Designing a minibinder against CheW

A surface built mostly of strands, with a short helix beside them, poses a mixed chemical problem: a helical binder has to cover nonpolar side chains while accommodating nearby charges and backbone groups that would otherwise bond to water. The surface here belongs to the purine-binding chemotaxis protein CheW from a Desulfobacteraceae bacterium, and the binder has 71 residues. All structures and binding effects are model predictions, and experiments might show something different.

Target sequence: MNQKAFLIFSIDDLLYALSVMDVKHIIRSVAITPLSDAPDLMTGILNMGGSFIPVIDIRRQFNLSPKALQVSDRFIIADACGYTIAFIADTIEGVVELSREPLFGDLLPADIVSSTLFPDIEKFIVGVSQFNNRTVLIYDINTLFPEEEIRLATEALTTNQIEEPA

Starting binder: SEEEEEERVIRLALEILYDESGGEITSEEEEIEDAAEEILRKLGHLLPSMPEEAKRKLKRTIREIIREYGQ

A model of the two together, with the target as the first chain:
């Protein structure tokens, strides 16, 4: 079996998957500490047991509408480009084994194409699969975010531009 | 490695199931045992056939994680 384990999560009614090998933790919604002069893709920082982790705005990366943090949201802590980062998902669907099909040109499902009012969702897809009769877009976390933006976000933490909470 | 992937799957599945329980932590030993059994059962669909020794080790790990969340 060429099945591998993936974490499946949702953003705006679309399903996404990342290899479990790239995901460190999933945690409940918590307050994000803003950071002055943060890089554009960085929402702020997350304090996880004394470890500060940059929160990357996955919605901005996909050119989706901004959304305020909800209690029902979840933080995904992942390793990307050699750095630990966090991003926010609307729901966590589970960990499942998926058969990874390579992306073939015009093979994107119609429901993905019809959702392209936010056109950057298709970028960097490395495969497509199915979960509960829904299309799942498989990404490689190391290509999902620009490496330079991840580096800048991580460096912002080490230069101590952390704002105190109000 | 395949062994490293299995450990990552187990930890993530536990975090998800703990979250689905509302994040409430029980101090009652019987409830911890029941929760560990439920998690192990749900993980059976994600893992290949597992030797009994590995299942016992996994169940022990699950109990420790549940107790940690209860403190």
């Amino acid at each position: 079996m060429n099945q591998k384990a993936f974490l499946i999560f949702s953003i705006d009614d679309l399903l996404y998957a990342l290899s479990v090998m790239d995901v460190k933790h999933i945690i409940r919604s918590v307050a994000i500490t803003p950071l002055s002069d943060a890089p554009d893709l960085m929402t702020g920082i997350l304090n996880m047991g004394g470890s500060f982790i940059p929160v990357i705005d996955i919605r901005r990366q996909f050119n989706l509408s901004p959304k305020a943090l909800q209690v029902s949201d979840r933080f995904i802590i992942a390793d990307a480009c050699g750095y630990t980062i966090a991003f926010i998902a609307d729901t966590i669907e589970g960990v499942v084994e998926l058969s990874r099909e390579p992306l073939f040109g015009d093979l994107l499902p119609a429901d993905i194409v019809s959702s392209t009012l936010f056109p950057d969702i298709e970028k960097f897809i490395v495969g497509v699969s199915q979960f509960n009769n829904r299309t799942v877009l498989i990404y490689d976390i190391n290509t999902l975010f620009p490496e330079e933006e991840i580096r800048l976000a991580t460096e912002a933490l080490t230069t101590n531009q952390i704002e105190e909470p109000a | 490695s395949e062994e490293e992937e299995e450990e990552r799957v187990i930890r993530l599945a536990l975090e998800i199931l703990y979250d689905e329980s509302g994040g409430e932590i029980t101090s009652e030993e019987e409830e911890i045992e029941d929760a560990a059994e439920e998690i192990l059962r749900k993980l059976g669909h994600l893992l290949p056939s597992m030797p009994e020794e590995a299942k016992r080790k996994l169940k022990r790990t699950i109990r420790e994680i549940i107790r940690e969340y209860g403190q």

Every substitution is in the binder, and each round is made from and compared with the current lead. At first this is the starting design, which the model cannot place on CheW with confidence.

Round 1 combines E4D, R8Y and D19K in the first helix, and the variant comes out behind in the prediction. It shortens an acid, trades a positive charge for a ring and reverses another charge, but with no reliable pose before or after, no contact explains the loss.

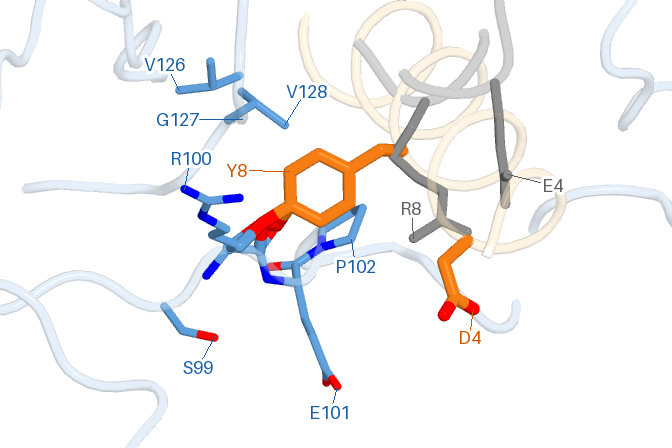
R8Y and E4D near target S99, R100, E101 and P102, with the old binder laid onto the new pose, old side chains gray, new ones orange and target residues blue. Each close-up shows one of several predicted models, with close polar atoms joined by dashes; the text counts only contacts that most of the models share.

Round 2 makes E5K, L12R and E15D, also in the first helix, and the predicted effect is negative. The helix becomes more positive and loses a nonpolar side chain, while its placement stays uncertain.

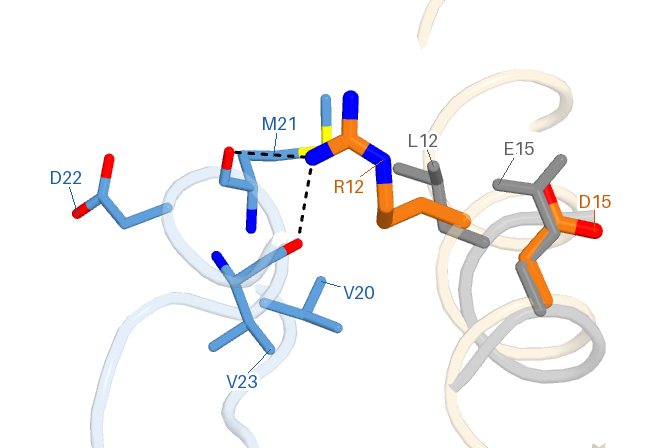
L12R and E15D near target V20, M21, D22 and V23, with the old binder laid onto the new pose.

In round 3, L12R, I16L and D19N together score below the current lead. Again there is no dependable pose, and the three effects cannot be separated.

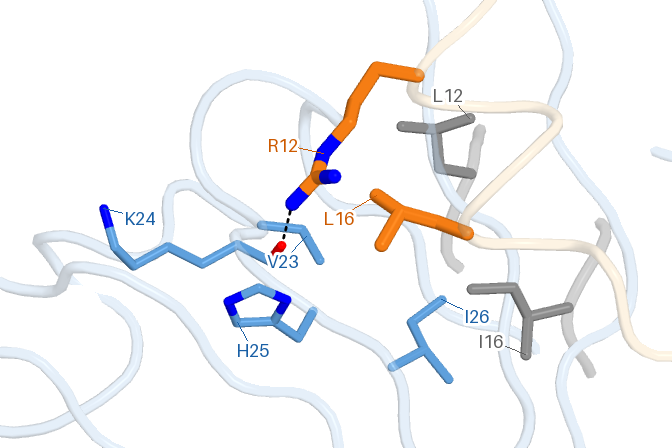
I16L and L12R near target V23, K24, H25 and I26, with the old binder laid onto the new pose.

Round 4 tests L12Y alone, which ranks lower. A bulky ring with a hydroxyl replaces the branched leucine, without settling the binder on the target.

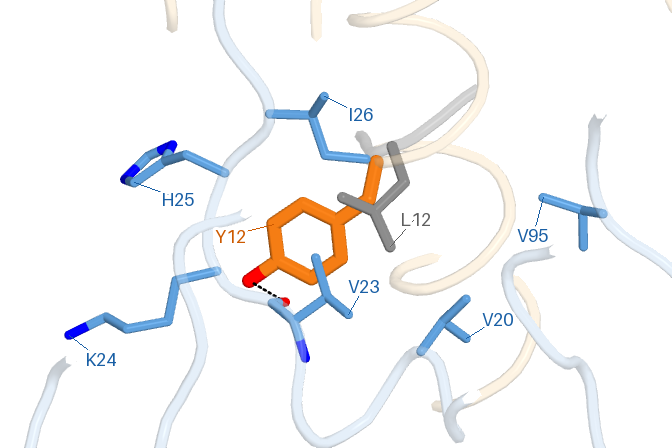
L12Y with target V20, V23, H25, I26 and V95.

With L12M in round 5, the binder is less likely to bind, by the model. Methionine is nonpolar too, so leucine's shape may matter, though there are no trustworthy contacts to check this against.

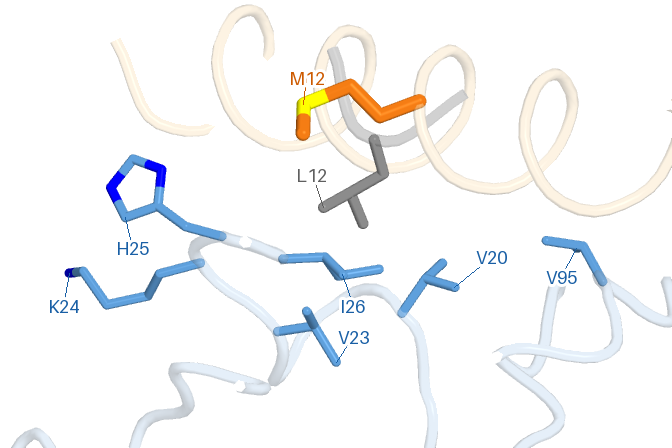
L12M with target V20, V23, H25, I26 and V95.

Round 6 introduces I16S and comes out behind in the prediction. Small, polar serine offers much less surface to bury than isoleucine, a possible cost that the uncertain pose cannot confirm.

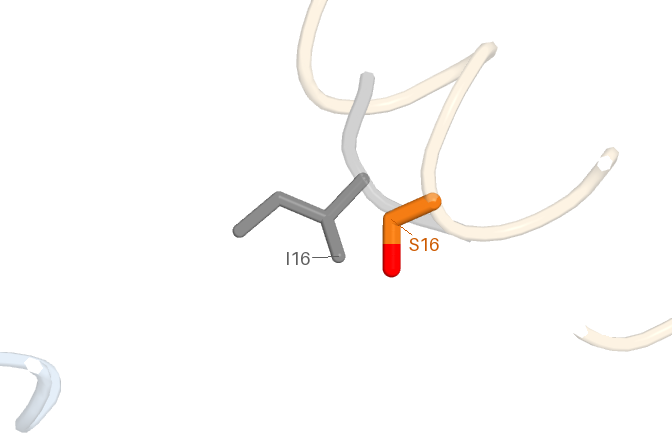
I16S, with the old binder laid onto the new pose and no target residue close enough to draw.

E5V, in round 7, ranks about level with the current lead and is not kept. Swapping this acid for a small nonpolar side chain leaves the binder's position unresolved.

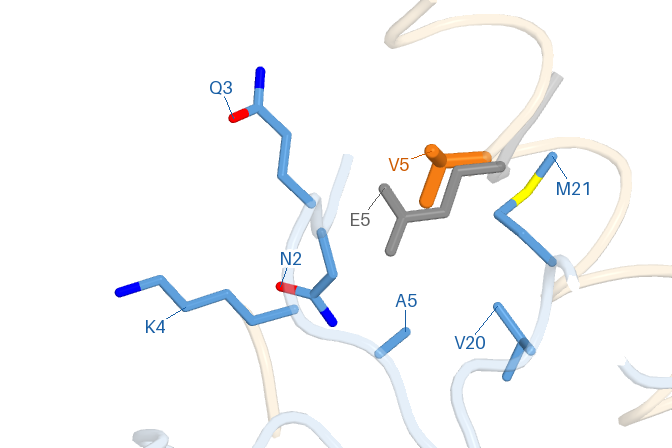
E5V with target N2, K4, A5, V20 and M21.

Round 8 takes R8Y by itself, and the variant scores below the current lead. Tyrosine lacks arginine's charge and its several hydrogen-bond donors, but neither design is placed well enough to show whether that is the cause.

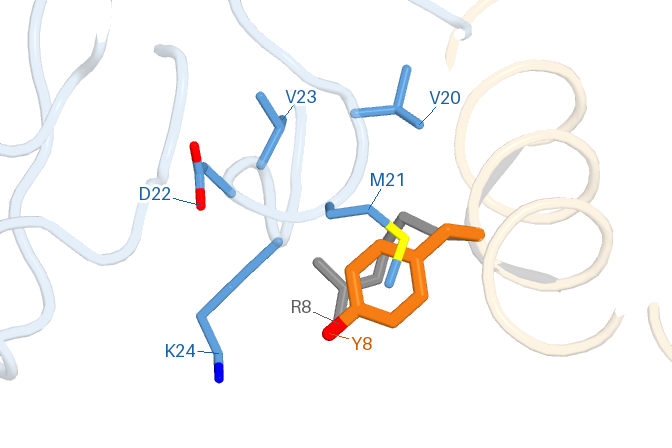
R8Y with target V20, M21, D22, V23 and K24.

Round 9 makes E5F, and the predicted effect is large and positive. The binder now has a confident pose, with F5 resting against target A5, V20 and M21. A broad ring probably covers this nonpolar patch in a way that charged glutamate and small valine cannot. Further along the helix, binder R8 and E15 hydrogen-bond to the target backbone, and binder D19 forms salt bridges with target R28 and R74. This design becomes the current lead.

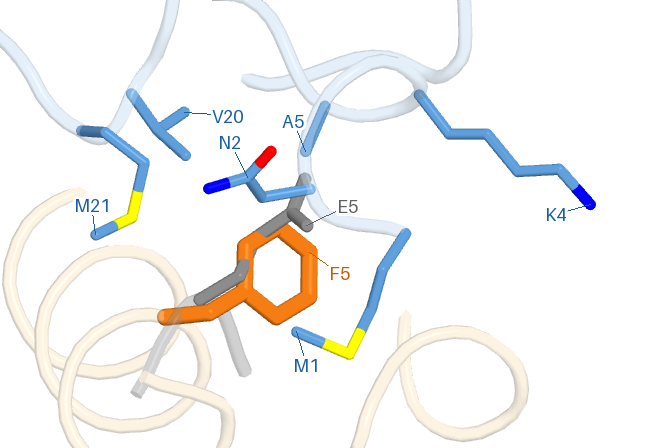
E5F with target N2, K4, A5, V20 and M21.

Round 10 combines E15D and D19N with L43V in the second helix, and the result ranks lower. Binder D15 keeps the hydrogen bond to the backbone of target I26 but loses the bond and packing with target H25. Neutral N19 gives up the salt bridges, and the shorter V43 only grazes target V95, against which leucine packed. Binder L46 gains contact with target V95 and V96, while binder H45 loses its hydrogen bond to target E97. Any of the three substitutions could contribute.

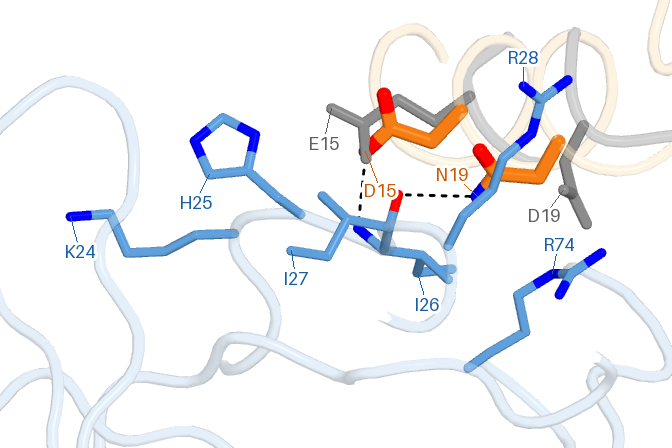
D19N and E15D with target H25, I26, I27, R28 and R74.

Round 11 isolates D19N, which is far less likely to bind, by the model. The new amide bonds to the backbone of target I26 and lies against target I27, R28 and R74, but it cannot pair with the arginines' charge. Binder G22 gains a backbone hydrogen bond to target R28, while binder L43 and H45 lose their contacts with target V95 and E97. In this design the cost may come from the missing salt bridges, the loosened second helix, or both.

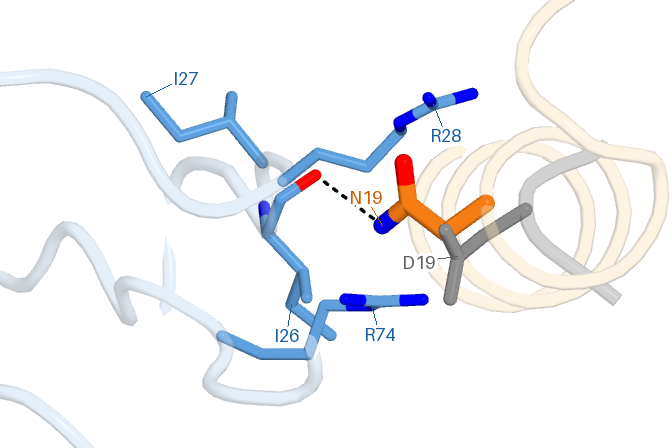
D19N with target I26, I27, R28 and R74.

F5R, in round 12, scores far below the current lead. The packing on target A5, V20 and M21 gives way to an uncertain pose. Arginine is large but charged, which suggests that this patch needs nonpolar character as well as bulk.

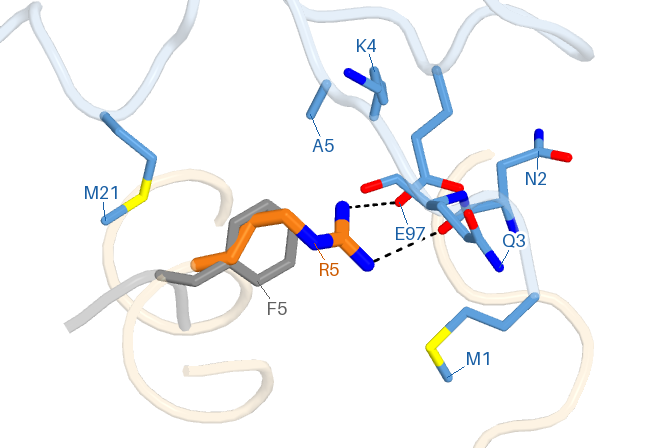
F5R with target N2, K4, A5, M21 and E97.

Round 13 tries E15D alone and comes out far behind in the prediction. Aspartate still hydrogen-bonds to target H25 and the I26 backbone, with its packing shifted from H25 to I26. So small a change in contacts does not readily explain the loss, although a side chain one carbon shorter may strain those bonds, and aspartate is less comfortable in a helix.

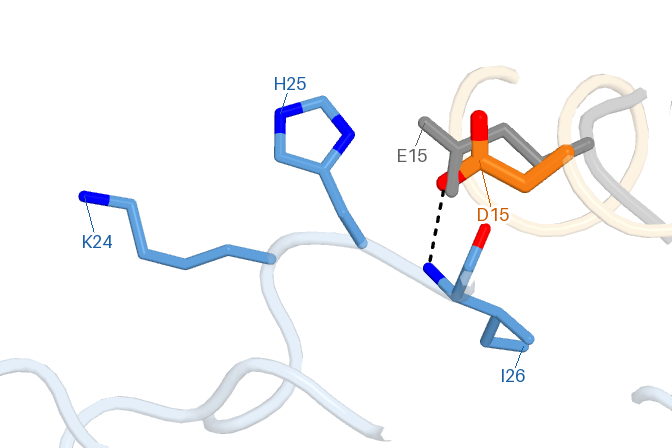
E15D with target K24, H25 and I26.

For F5E, R8K and L43V in round 14, the predicted effect is strongly negative. The confident pose disappears, and with it F5's packing, L43's contact with target V95, and R8's hydrogen bonds to the backbone of target M21 and V23 and salt bridge with target D79. Undoing round 9 could account for this by itself, so little is learned about lysine or valine.

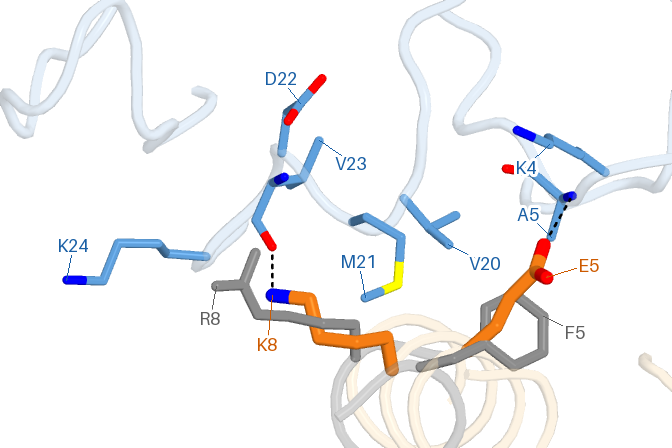
R8K and F5E with target A5, V20, M21, D22 and V23.

Round 15 brings together D19N, L43N and, in the third helix, I62A, and the variant ranks higher. Binder N19 again exchanges the salt bridges for packing and a hydrogen bond to the target I26 backbone. Binder N43 hydrogen-bonds to the backbone of target V95, where leucine only packed, and position 62 has no lasting target contact with either side chain. Elsewhere, binder R8 adds a bond to the target V20 backbone, binder R11 settles against target H25 and the binder G22 backbone bonds to target R28, though binder H45 lets go of target E97.

Since D19N alone was costly, its partners evidently change the balance. The N43 hydrogen bond is a plausible reason, but no variant separates it from I62A. All three substitutions pass into the current lead.

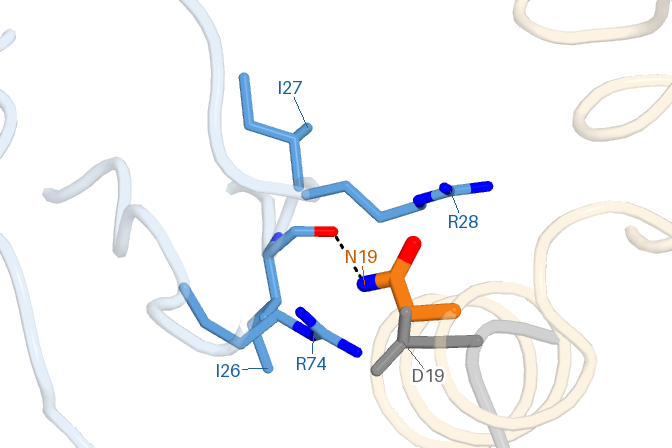
D19N with target I26, I27, R28 and R74.

Round 16 makes R8L and N19F, with G22Y in the loop after the first helix, and scores far below the current lead. The model can no longer place the binder reliably. Leucine and phenylalanine cannot supply the side-chain hydrogen bonds that R8 and N19 made to the target backbone, and tyrosine may distort the glycine loop beside target R28. Their individual shares are unknown.

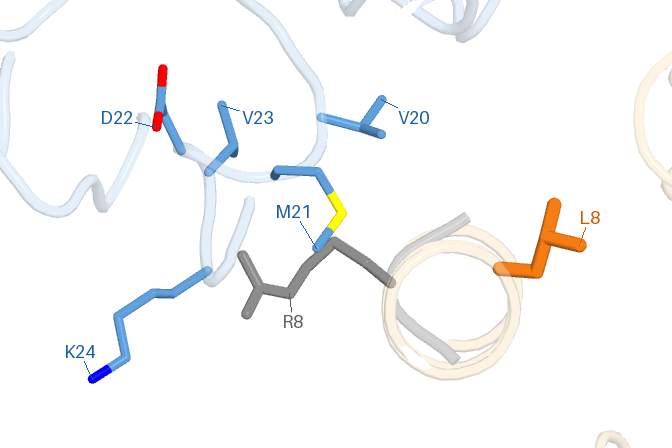
R8L near target V20, M21, D22 and V23, with the variant laid onto the earlier design's pose.

N19L, in round 17, leaves the prediction essentially unchanged, and the current lead stays. Leucine packs against target I26, I27, R28 and R74, while the hydrogen bonds from binder positions 19 and 22 vanish. Nonpolar contact, perhaps with the arginines' carbon chains, appears to make up for them.

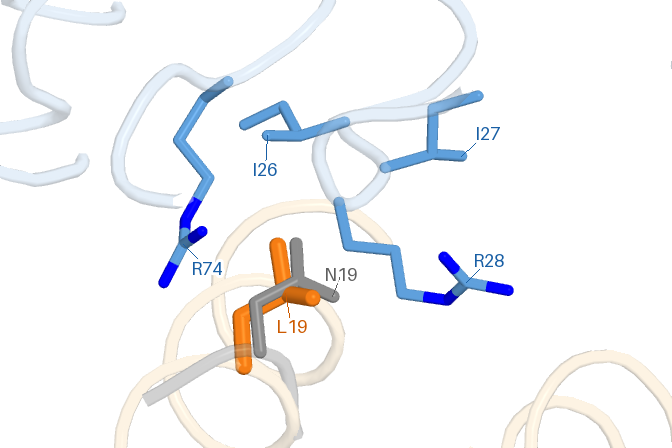
N19L with target I26, I27, R28 and R74.

Round 18 shrinks F5, R8 and V9 through F5L, R8A and V9A, and the variant ranks far lower. Binder L5 still touches target A5 and M21 and picks up target K4, but loses target N2 and V20. Binder A8 retains only packing on target V20, with no hydrogen bonds, and position 9 is marginal to the interface before and after. The losses at 5 and 8 are the likelier causes, though neither is isolated.

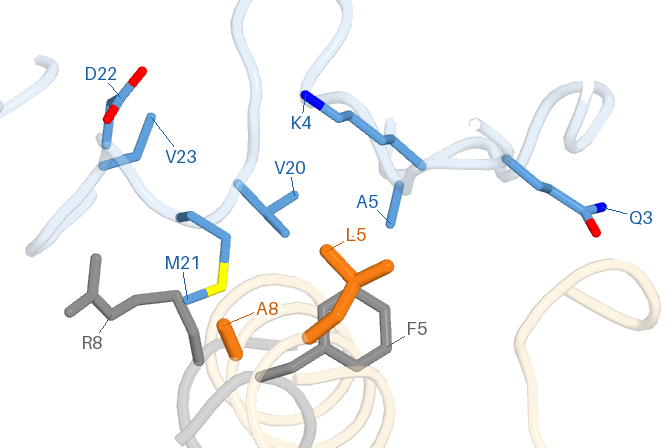
F5L and R8A with target K4, A5, V20, M21 and V23.

The best design overall is that of round 15, carrying E5F, D19N, L43N and I62A. It has a confident predicted interface and is far more likely to bind than the start, by the model.

Final binder: SEEEFEERVIRLALEILYNESGGEITSEEEEIEDAAEEILRKNGHLLPSMPEEAKRKLKRTAREIIREYGQ

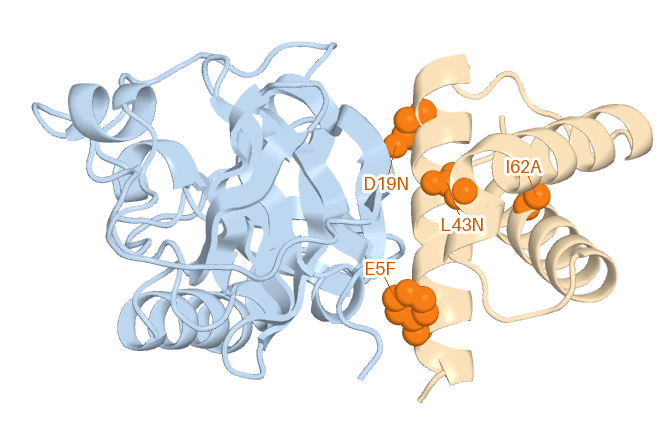
The final complex, with the target pale blue, the binder pale orange and side chains that differ from the start as orange spheres.

The predictions favor a first helix anchored by a large nonpolar ring at binder position 5, covering target A5, V20 and M21. They favor arginine at 8, bonding to the backbone of target V20, M21 and V23, and full-length glutamate at 15, reaching target H25 and the I26 backbone. Binder L12 and I16 supply aliphatic packing, L12 on target V20, V23, H25 and I26, and I16 on target I26, I92 and G94, although their replacements were tested only before a confident pose emerged.

Binder position 19, facing target R28 and R74, depends on context: aspartate is preferred to asparagine in the round 9 design, while asparagine and leucine do about equally well alongside N43 and A62. In the second helix, N43 bonds to the target V95 backbone and L46 packs beside it, with binder Y69 in the third helix resting on target M48. The predictions argue against a charged or small side chain at 5, tyrosine at 8, aspartate at 15, and removing the charge at 19 with no accompanying change.